User: The target is Abasic site processing protein: MCGRFAITESWTEILKYYGIVESNYAFPSKYNIAPSTLIPGIITGTKGERRVGPFRWGLEPRAWNSAGPKPINARSEGLRQNRVFRNLVERRRALIPATGYFEWRKNDKQPFYIRVKSRPIFSFAGFYDTWVNDNGEKVNTCTIITVAPGSNIRLKSIHNRMPAILRGHQDERFWLDRSVTNIDDLLPIIEPFPEDDMIWFPVSKIVGNVINDSPECVQRIDR

The starting minibinder is: NLRKLTKKEEREVEDLEGALDIAKDVLGNKLEDRAEGGTPEIERDIAVVRKKIKRLERKIEKIQN

Structure prediction before any mutation:
Amino acid sequence: MCGRFAITESWTEILKYYGIVESNYAFPSKYNIAPSTLIPGIITGTKGERRVGPFRWGLEPRAWNSAGPKPINARSEGLRQNRVFRNLVERRRALIPATGYFEWRKNDKQPFYIRVKSRPIFSFAGFYDTWVNDNGEKVNTCTIITVAPGSNIRLKSIHNRMPAILRGHQDERFWLDRSVTNIDDLLPIIEPFPEDDMIWFPVSKIVGNVINDSPECVQRIDR
Amino acid sequence: NLRKLTKKEEREVEDLEGALDIAKDVLGNKLEDRAEGGTPEIERDIAVVRKKIKRLERKIEKIQN
Repeated sequence: MCGRFAITESWTEILKYYGIVESNYAFPSKYNIAPSTLIPGIITGTKGERRVGPFRWGLEPRAWNSAGPKPINARSEGLRQNRVFRNLVERRRALIPATGYFEWRKNDKQPFYIRVKSRPIFSFAGFYDTWVNDNGEKVNTCTIITVAPGSNIRLKSIHNRMPAILRGHQDERFWLDRSVTNIDDLLPIIEPFPEDDMIWFPVSKIVGNVINDSPECVQRIDR
Repeated sequence: NLRKLTKKEEREVEDLEGALDIAKDVLGNKLEDRAEGGTPEIERDIAVVRKKIKRLERKIEKIQN
């Protein structure tokens, strides 16, 4: 399960990365982002414009409303067959900005901070639902797609799932392209990100406690 | 022996089947976490999700029968 990440770059740099010029929404740098919290999501508006706004991390689709677990991850292998996830992936895709994510090595529970080597900012591939509940309140929730590690043997030794990380701006544009509505066209761009362009290092176990939100959470400890 | 469902019943079954699909995906994630190293918390989470799956299956069965 991919359940922790960070956005350590300034909001100005995040908006610049995505080419977003106008936004009333701002998100502070955070070093230990946890499930059930509000996170930024980038989507395409009805006029084709990029928009950024808050989504609760933990999908609550209209059909699922309050009846059970709110998935923070959706497995890419099940997207074609899962009726709810398929519909949302085909129609309501989102980019979730990140600077790195955390995984706990299975043997000893050592947390690692994992980043894209070539870029300080990258996007998780995700999807969202938005609806209005019985109290008239807007429900905006999202989930992050996960993949098997594939040929990423070294990352697999830490954890056997990876978040779906888009390879660059071309794939980010494609993910947000509302004219693309066939799951078979979408699945090829969410394959596992190559570990040759990733870097990871052990960090303090303080990141295990979600209350800790400091630069120490992302400091490597093996130097 | 399939019975004919009303339009309301058909929509309710579709919603429940969607919820069931989601619960099964969540269970898959928890089972992978257990295989990586089980904890009492992971075992409790698995039990909760399995209970939800059974409840959803029962609700669907009641509507269809």

All structures and binding outcomes here are predictions, with no measurements behind them.

In the binder, G18 grazes target V84, while K52 rests on target W64 and hydrogen-bonds to the A67 backbone. Does the G18M, K52F mutant bind less or more avidly than this parent sequence?

Advisor: About equally avidly, by prediction, so neither swap is kept. M18 settles against target V84, and F52 lies along A67, G68 and P69. The new packing may offset the lost lysine contacts.

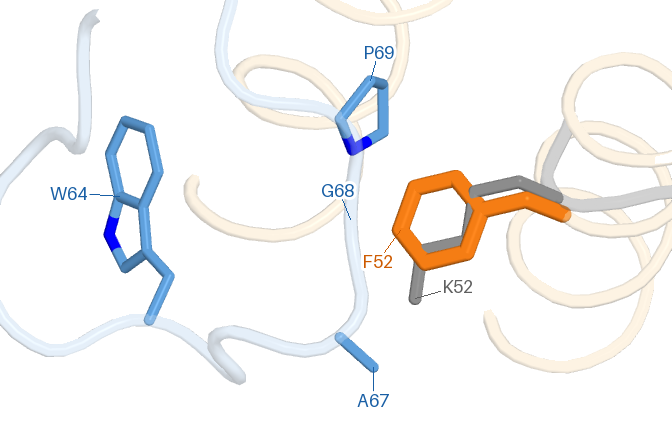
K52F is shown with the old side chain gray, the new one orange, and target W64, A67, G68 and P69 blue. These views use one predicted model apiece and draw its polar contacts as dashes; a bond that most other predictions lack is treated as absent in the text.

User: Binder D15 brushes target A63. What happens to binding with D15V?

Advisor: It is predicted to stay put, so the parent stands. Valine only skims target A63 and W64, probably burying too little surface to matter.

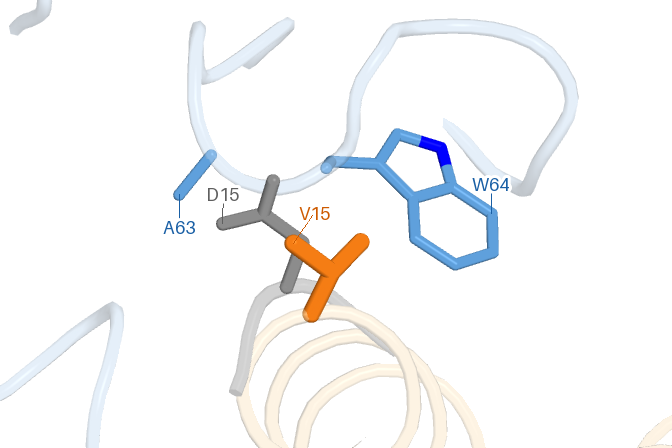
D15V is shown beside target A63 and W64.

User: Binder G18 sits near target V84, and E36 contacts target K106 and hydrogen-bonds to N160. Is binding lost with G18L plus E36L?

Advisor: No, predicted binding is preserved, and the parent stays. The binder shifts, leaving L18 grazing target Q81 and N82, and L36 against W104 and G208. Hydrophobic contact may compensate for the lost hydrogen bonds.

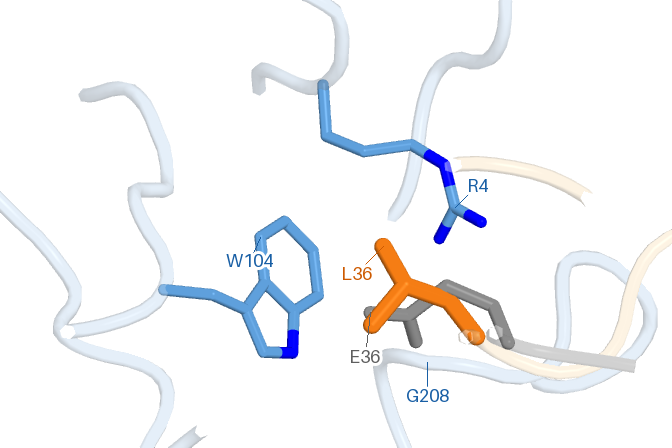
E36L is shown with target R4, W104 and G208, the old binder overlaid on the new pose.

User: G37, in the binder's loop, lightly touches target K109. Suppose G37W were introduced. What would happen?

Advisor: Little change in binding is predicted, so glycine stays. Tryptophan leans on target W104 and K109, but those added contacts bring no evident benefit.

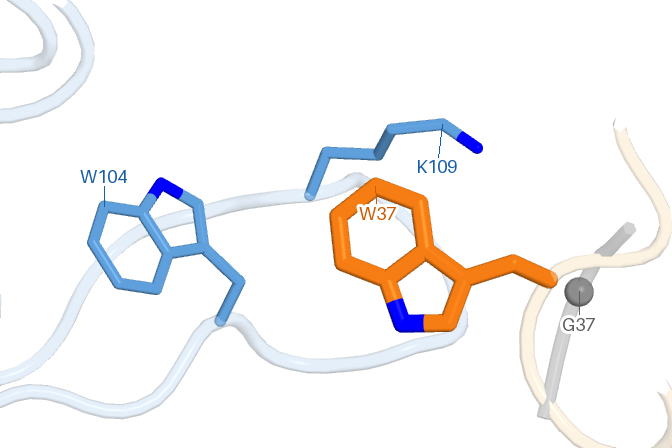
G37W is shown with target W104 and K109.

User: Binder V26 rests against target P69 and P71. Does V26M bind less or more avidly?

Advisor: About equally avidly in the model, and valine stays. Methionine meets the same prolines, suggesting that either nonpolar side chain covers their rings adequately.

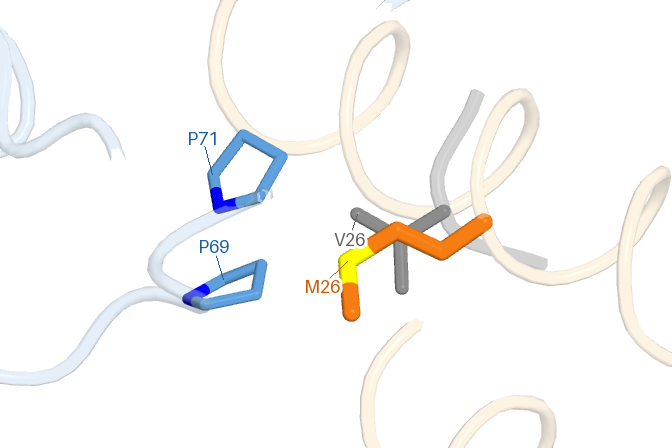
V26M is shown against target P69 and P71.

User: Back at binder D15, on the fringe of target A63, what happens with D15E?

Advisor: Computed binding holds level, leaving the parent unchanged. Glutamate keeps the charge and, despite its extra length, still only brushes target A63.

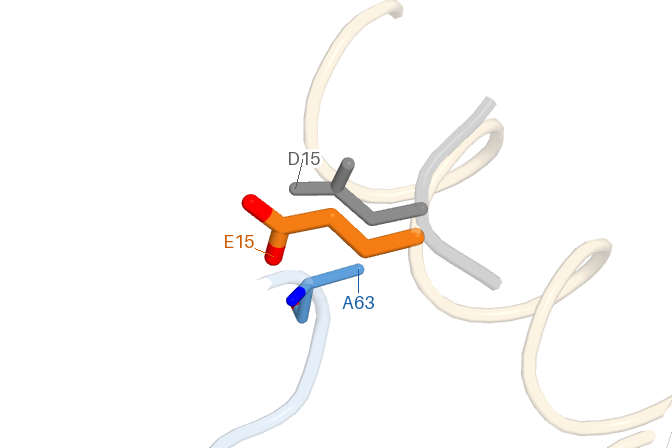
D15E is shown near target A63.

User: D25, in the binder's first helix, contacts target R75 and F85 and hydrogen-bonds to the R75 backbone. Is binding lost with D25Y?

Advisor: No, a large gain is predicted, and this mutant becomes the parent sequence. Tyrosine fits against target P71 and F85 and hydrogen-bonds to the backbones of N73 and R75. Its ring probably suits this nonpolar patch better than a charged carboxylate, while its hydroxyl can still satisfy the backbone.

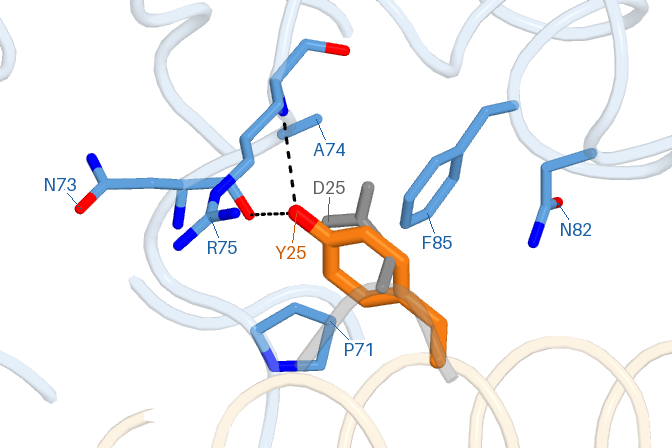
D25Y is shown among target P71, N73, R75 and F85.

User: Binder A19 sits against target A63 and W64, while K52 contacts target W64 and bonds to the W64 and A67 backbones. What would A19I with K52Q do?

Advisor: Binding would be expected to weaken, so both are dropped. The pose moves: I19 retains only target W64, and Q52 slides to A67, G68 and P69 without those hydrogen bonds. Crowding at 19 or lost anchoring at 52 could be responsible.

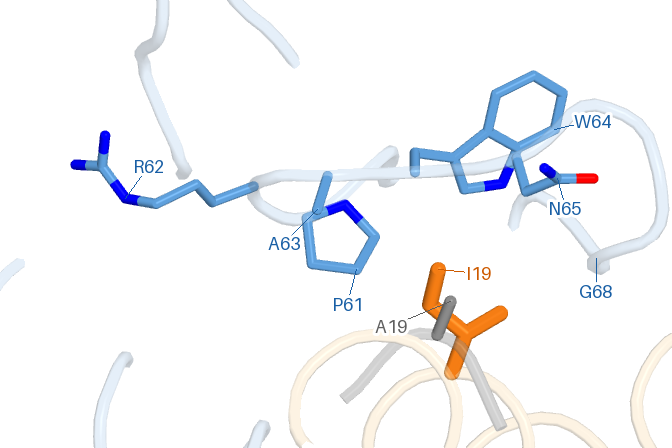
A19I is shown beside the target loop around A63 and W64.

User: V49, in the binder's second helix, touches target P69. Does V49L bind less or more avidly than the parent sequence?

Advisor: More avidly, by prediction, and the swap is carried forward. Leucine contacts the same target proline, and its longer reach may make the fit snugger.

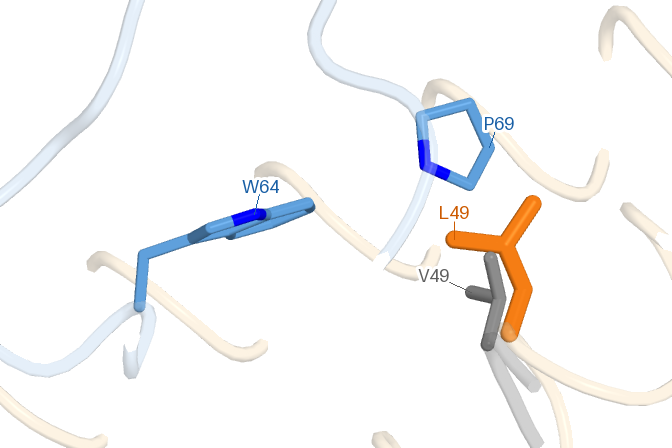
V49L is shown with target W64 and P69.

User: Binder Y25 now lies against target P71 and F85 and bonds to the R75 backbone. What happens with Y25F?

Advisor: Predicted binding falls sharply, so tyrosine stays. Phenylalanine touches target A74 and F85 but loses P71 and the hydrogen bond. Only the hydroxyl is removed, so that group probably anchors the ring in place.

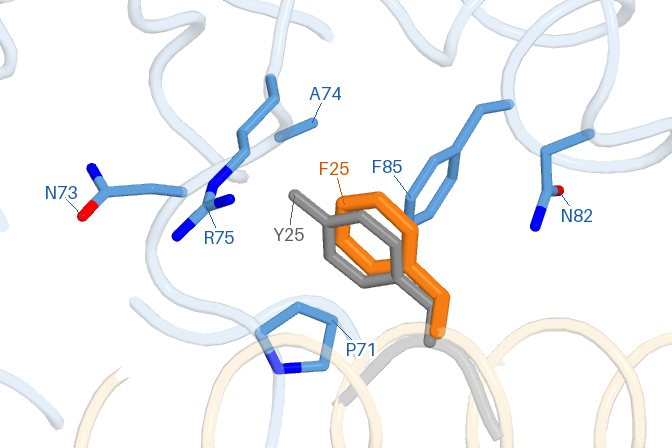
Y25F is shown among target P71, A74, R75 and F85.

User: Binder V48 just reaches target G68 and P69. Is binding lost with V48H?

Advisor: Yes, modelled binding declines, and valine is retained. Histidine presses on target A67 and G68 and bonds to the A67 backbone. These extra contacts don't explain the decline, though partly burying a polar ring might carry a cost.

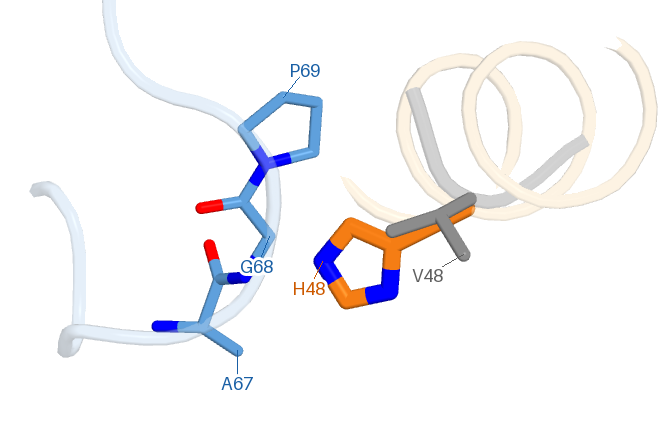
V48H is shown beside target A67, G68 and P69.

User: Binder E17 and N29 now make only glancing contact with target R83 and R75, respectively. Suppose E17K and N29E were introduced together?

Advisor: Binding would be expected to improve, and both join the parent sequence. K17 has no stable target partner, while E29 forms a salt bridge with target R75. That charge pairing is the likelier cause, although neither swap is tested alone.

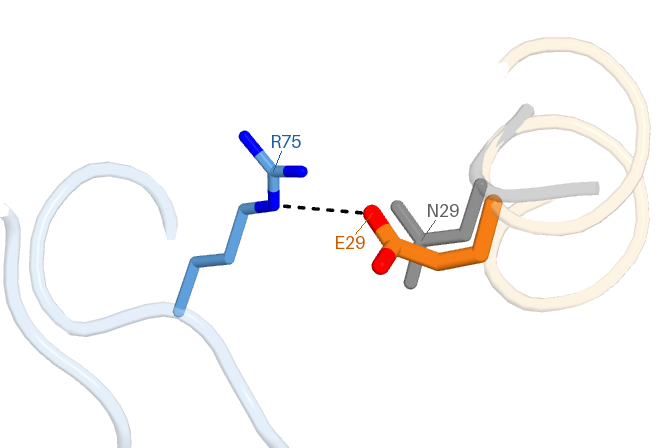
N29E is shown with target R75.

User: In this parent, Y25 still meets target P71, F85 and the R75 backbone. Does Y25D bind less or more avidly?

Advisor: Far less avidly, the model predicts, so Y25 remains. Aspartate only skims target R75, N82 and F85, and the binder shifts, losing contacts with P61, R62 and A63. A short, charged side chain apparently cannot fill the ring's place.

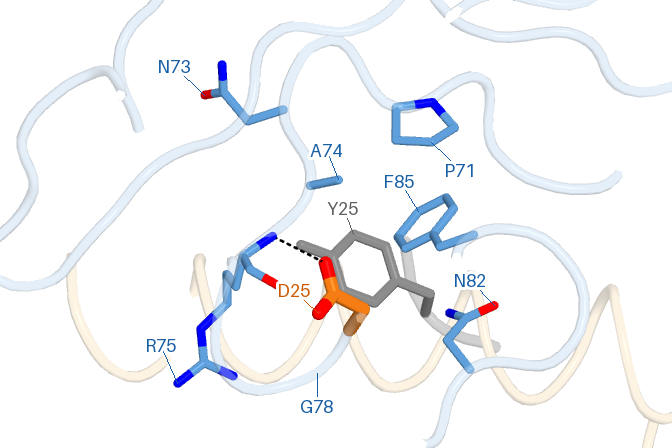
Y25D is shown among target P71, R75, N82 and F85.

User: Binder G18 grazes target V84, and E29 pairs with target R75. What happens with G18D plus E29K?

Advisor: Computed binding drops steeply, and neither is kept. D18 contacts target N82 and bonds to the R83 backbone, but K29 loses the salt bridge and binder Y25 leaves target P71. Lysine may be repelled by the arginine, or aspartate may fit poorly at 18; their effects can't be separated.

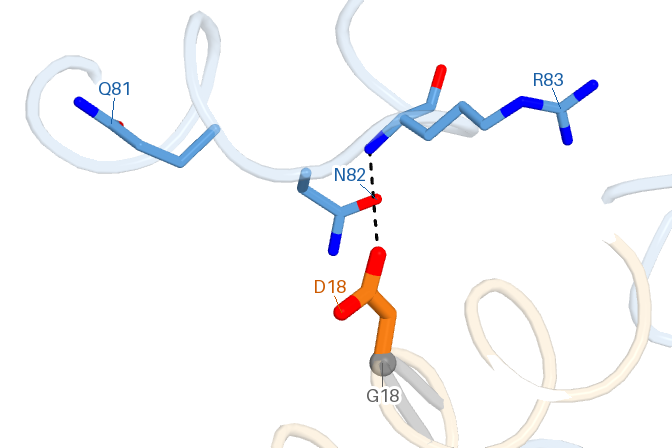
G18D is shown with target Q81, N82 and R83, the old binder overlaid on the new pose.

User: Binder D45 touches target P69, while binder E61 has no lasting target contact. Is binding lost with D45N and E61K?

Advisor: No, it's predicted to be preserved, and the parent stands. N45 still meets target P69 and K61 stays unengaged, suggesting that neither charge matters much.

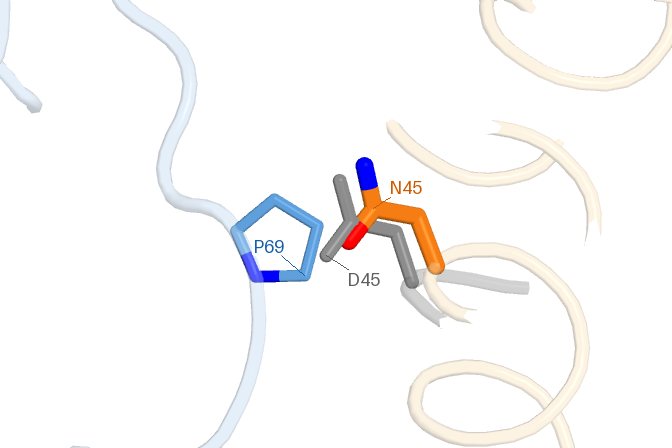
D45N is shown against target P69.

User: Binder E32 forms a salt bridge with target R75, and L49 rests on target P69. What would E32Q with L49R do?

Advisor: Predicted binding would weaken greatly, so both are discarded. The model cannot place this mutant reliably, leaving its contacts unknown. Removing a charge that pairs with target R75, or forcing one against nonpolar P69, could each contribute.

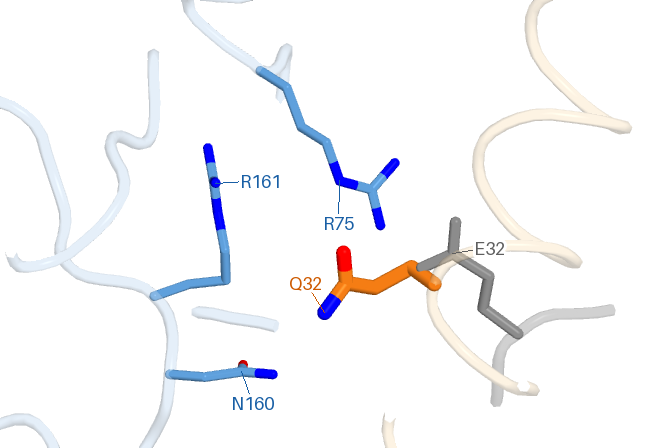
E32Q is shown with target R75, N160 and R161.

User: Binder K52 lies along target W64 and hydrogen-bonds to its backbone. Does K52T bind less or more avidly?

Advisor: Much less avidly, by prediction, so lysine stays. Threonine hardly reaches target W64, and binder Y25 loses target P71. Since phenylalanine is tolerated here alongside G18M in an earlier parent, reaching the target loop may matter more than charge.

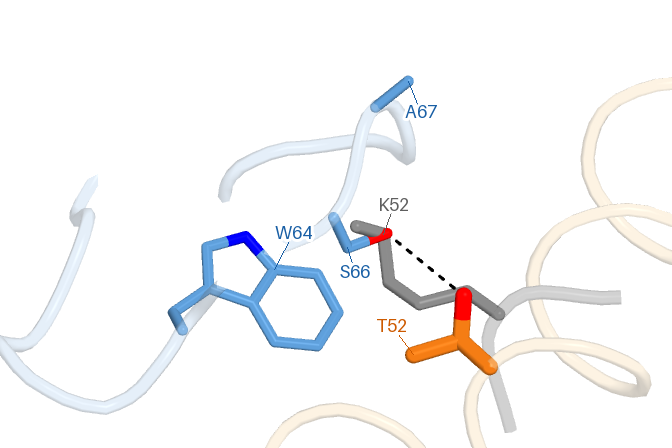
K52T is shown beside target W64, S66 and A67.

User: Which design comes out best overall?

Advisor: The mutant carrying E17K, D25Y, N29E and V49L, which has a confidently modelled interface and is predicted to bind far better than the start: NLRKLTKKEEREVEDLKGALDIAKYVLGEKLEDRAEGGTPEIERDIAVLRKKIKRLERKIEKIQN

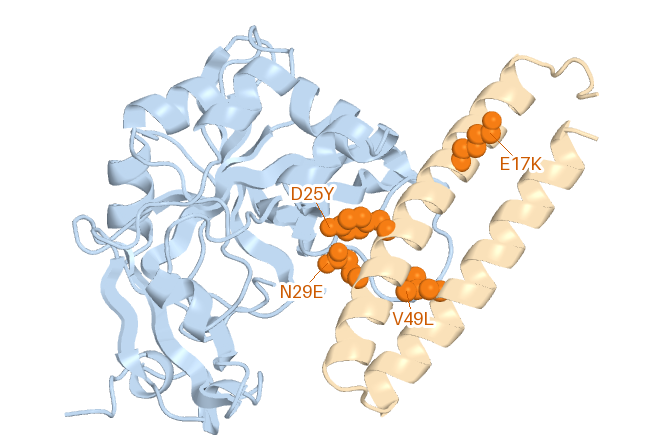
The whole final complex is shown with the target pale blue, the binder pale orange, and side chains differing from the start as orange spheres.

User: What does this target want from a binder?

Advisor: Above all, the predictions favor tyrosine at binder position 25, combining a ring against target P71 and F85 with a hydrogen bond to the R75 backbone. Nonpolar side chains surround it. Binder I22, never varied, contacts target P61, W64, P71, V84 and F85, while valine or methionine at 26 covers target P69 and P71. Leucine is preferred to valine at 49, also against target P69.

They also favor glutamates at binder 29 and 32, facing target R75, and a small residue at 19, though that evidence comes from paired swaps. Position 52 appears to need a side chain long enough to reach the target's W64 loop, as lysine does.

The swaps tried at binder 15, 36, 37, 45 and 61 make little predicted difference. The models argue against phenylalanine or aspartate at 25, histidine at 48 and threonine at 52, and, less certainly, against aspartate at 18 or positive charge at 29 or 49.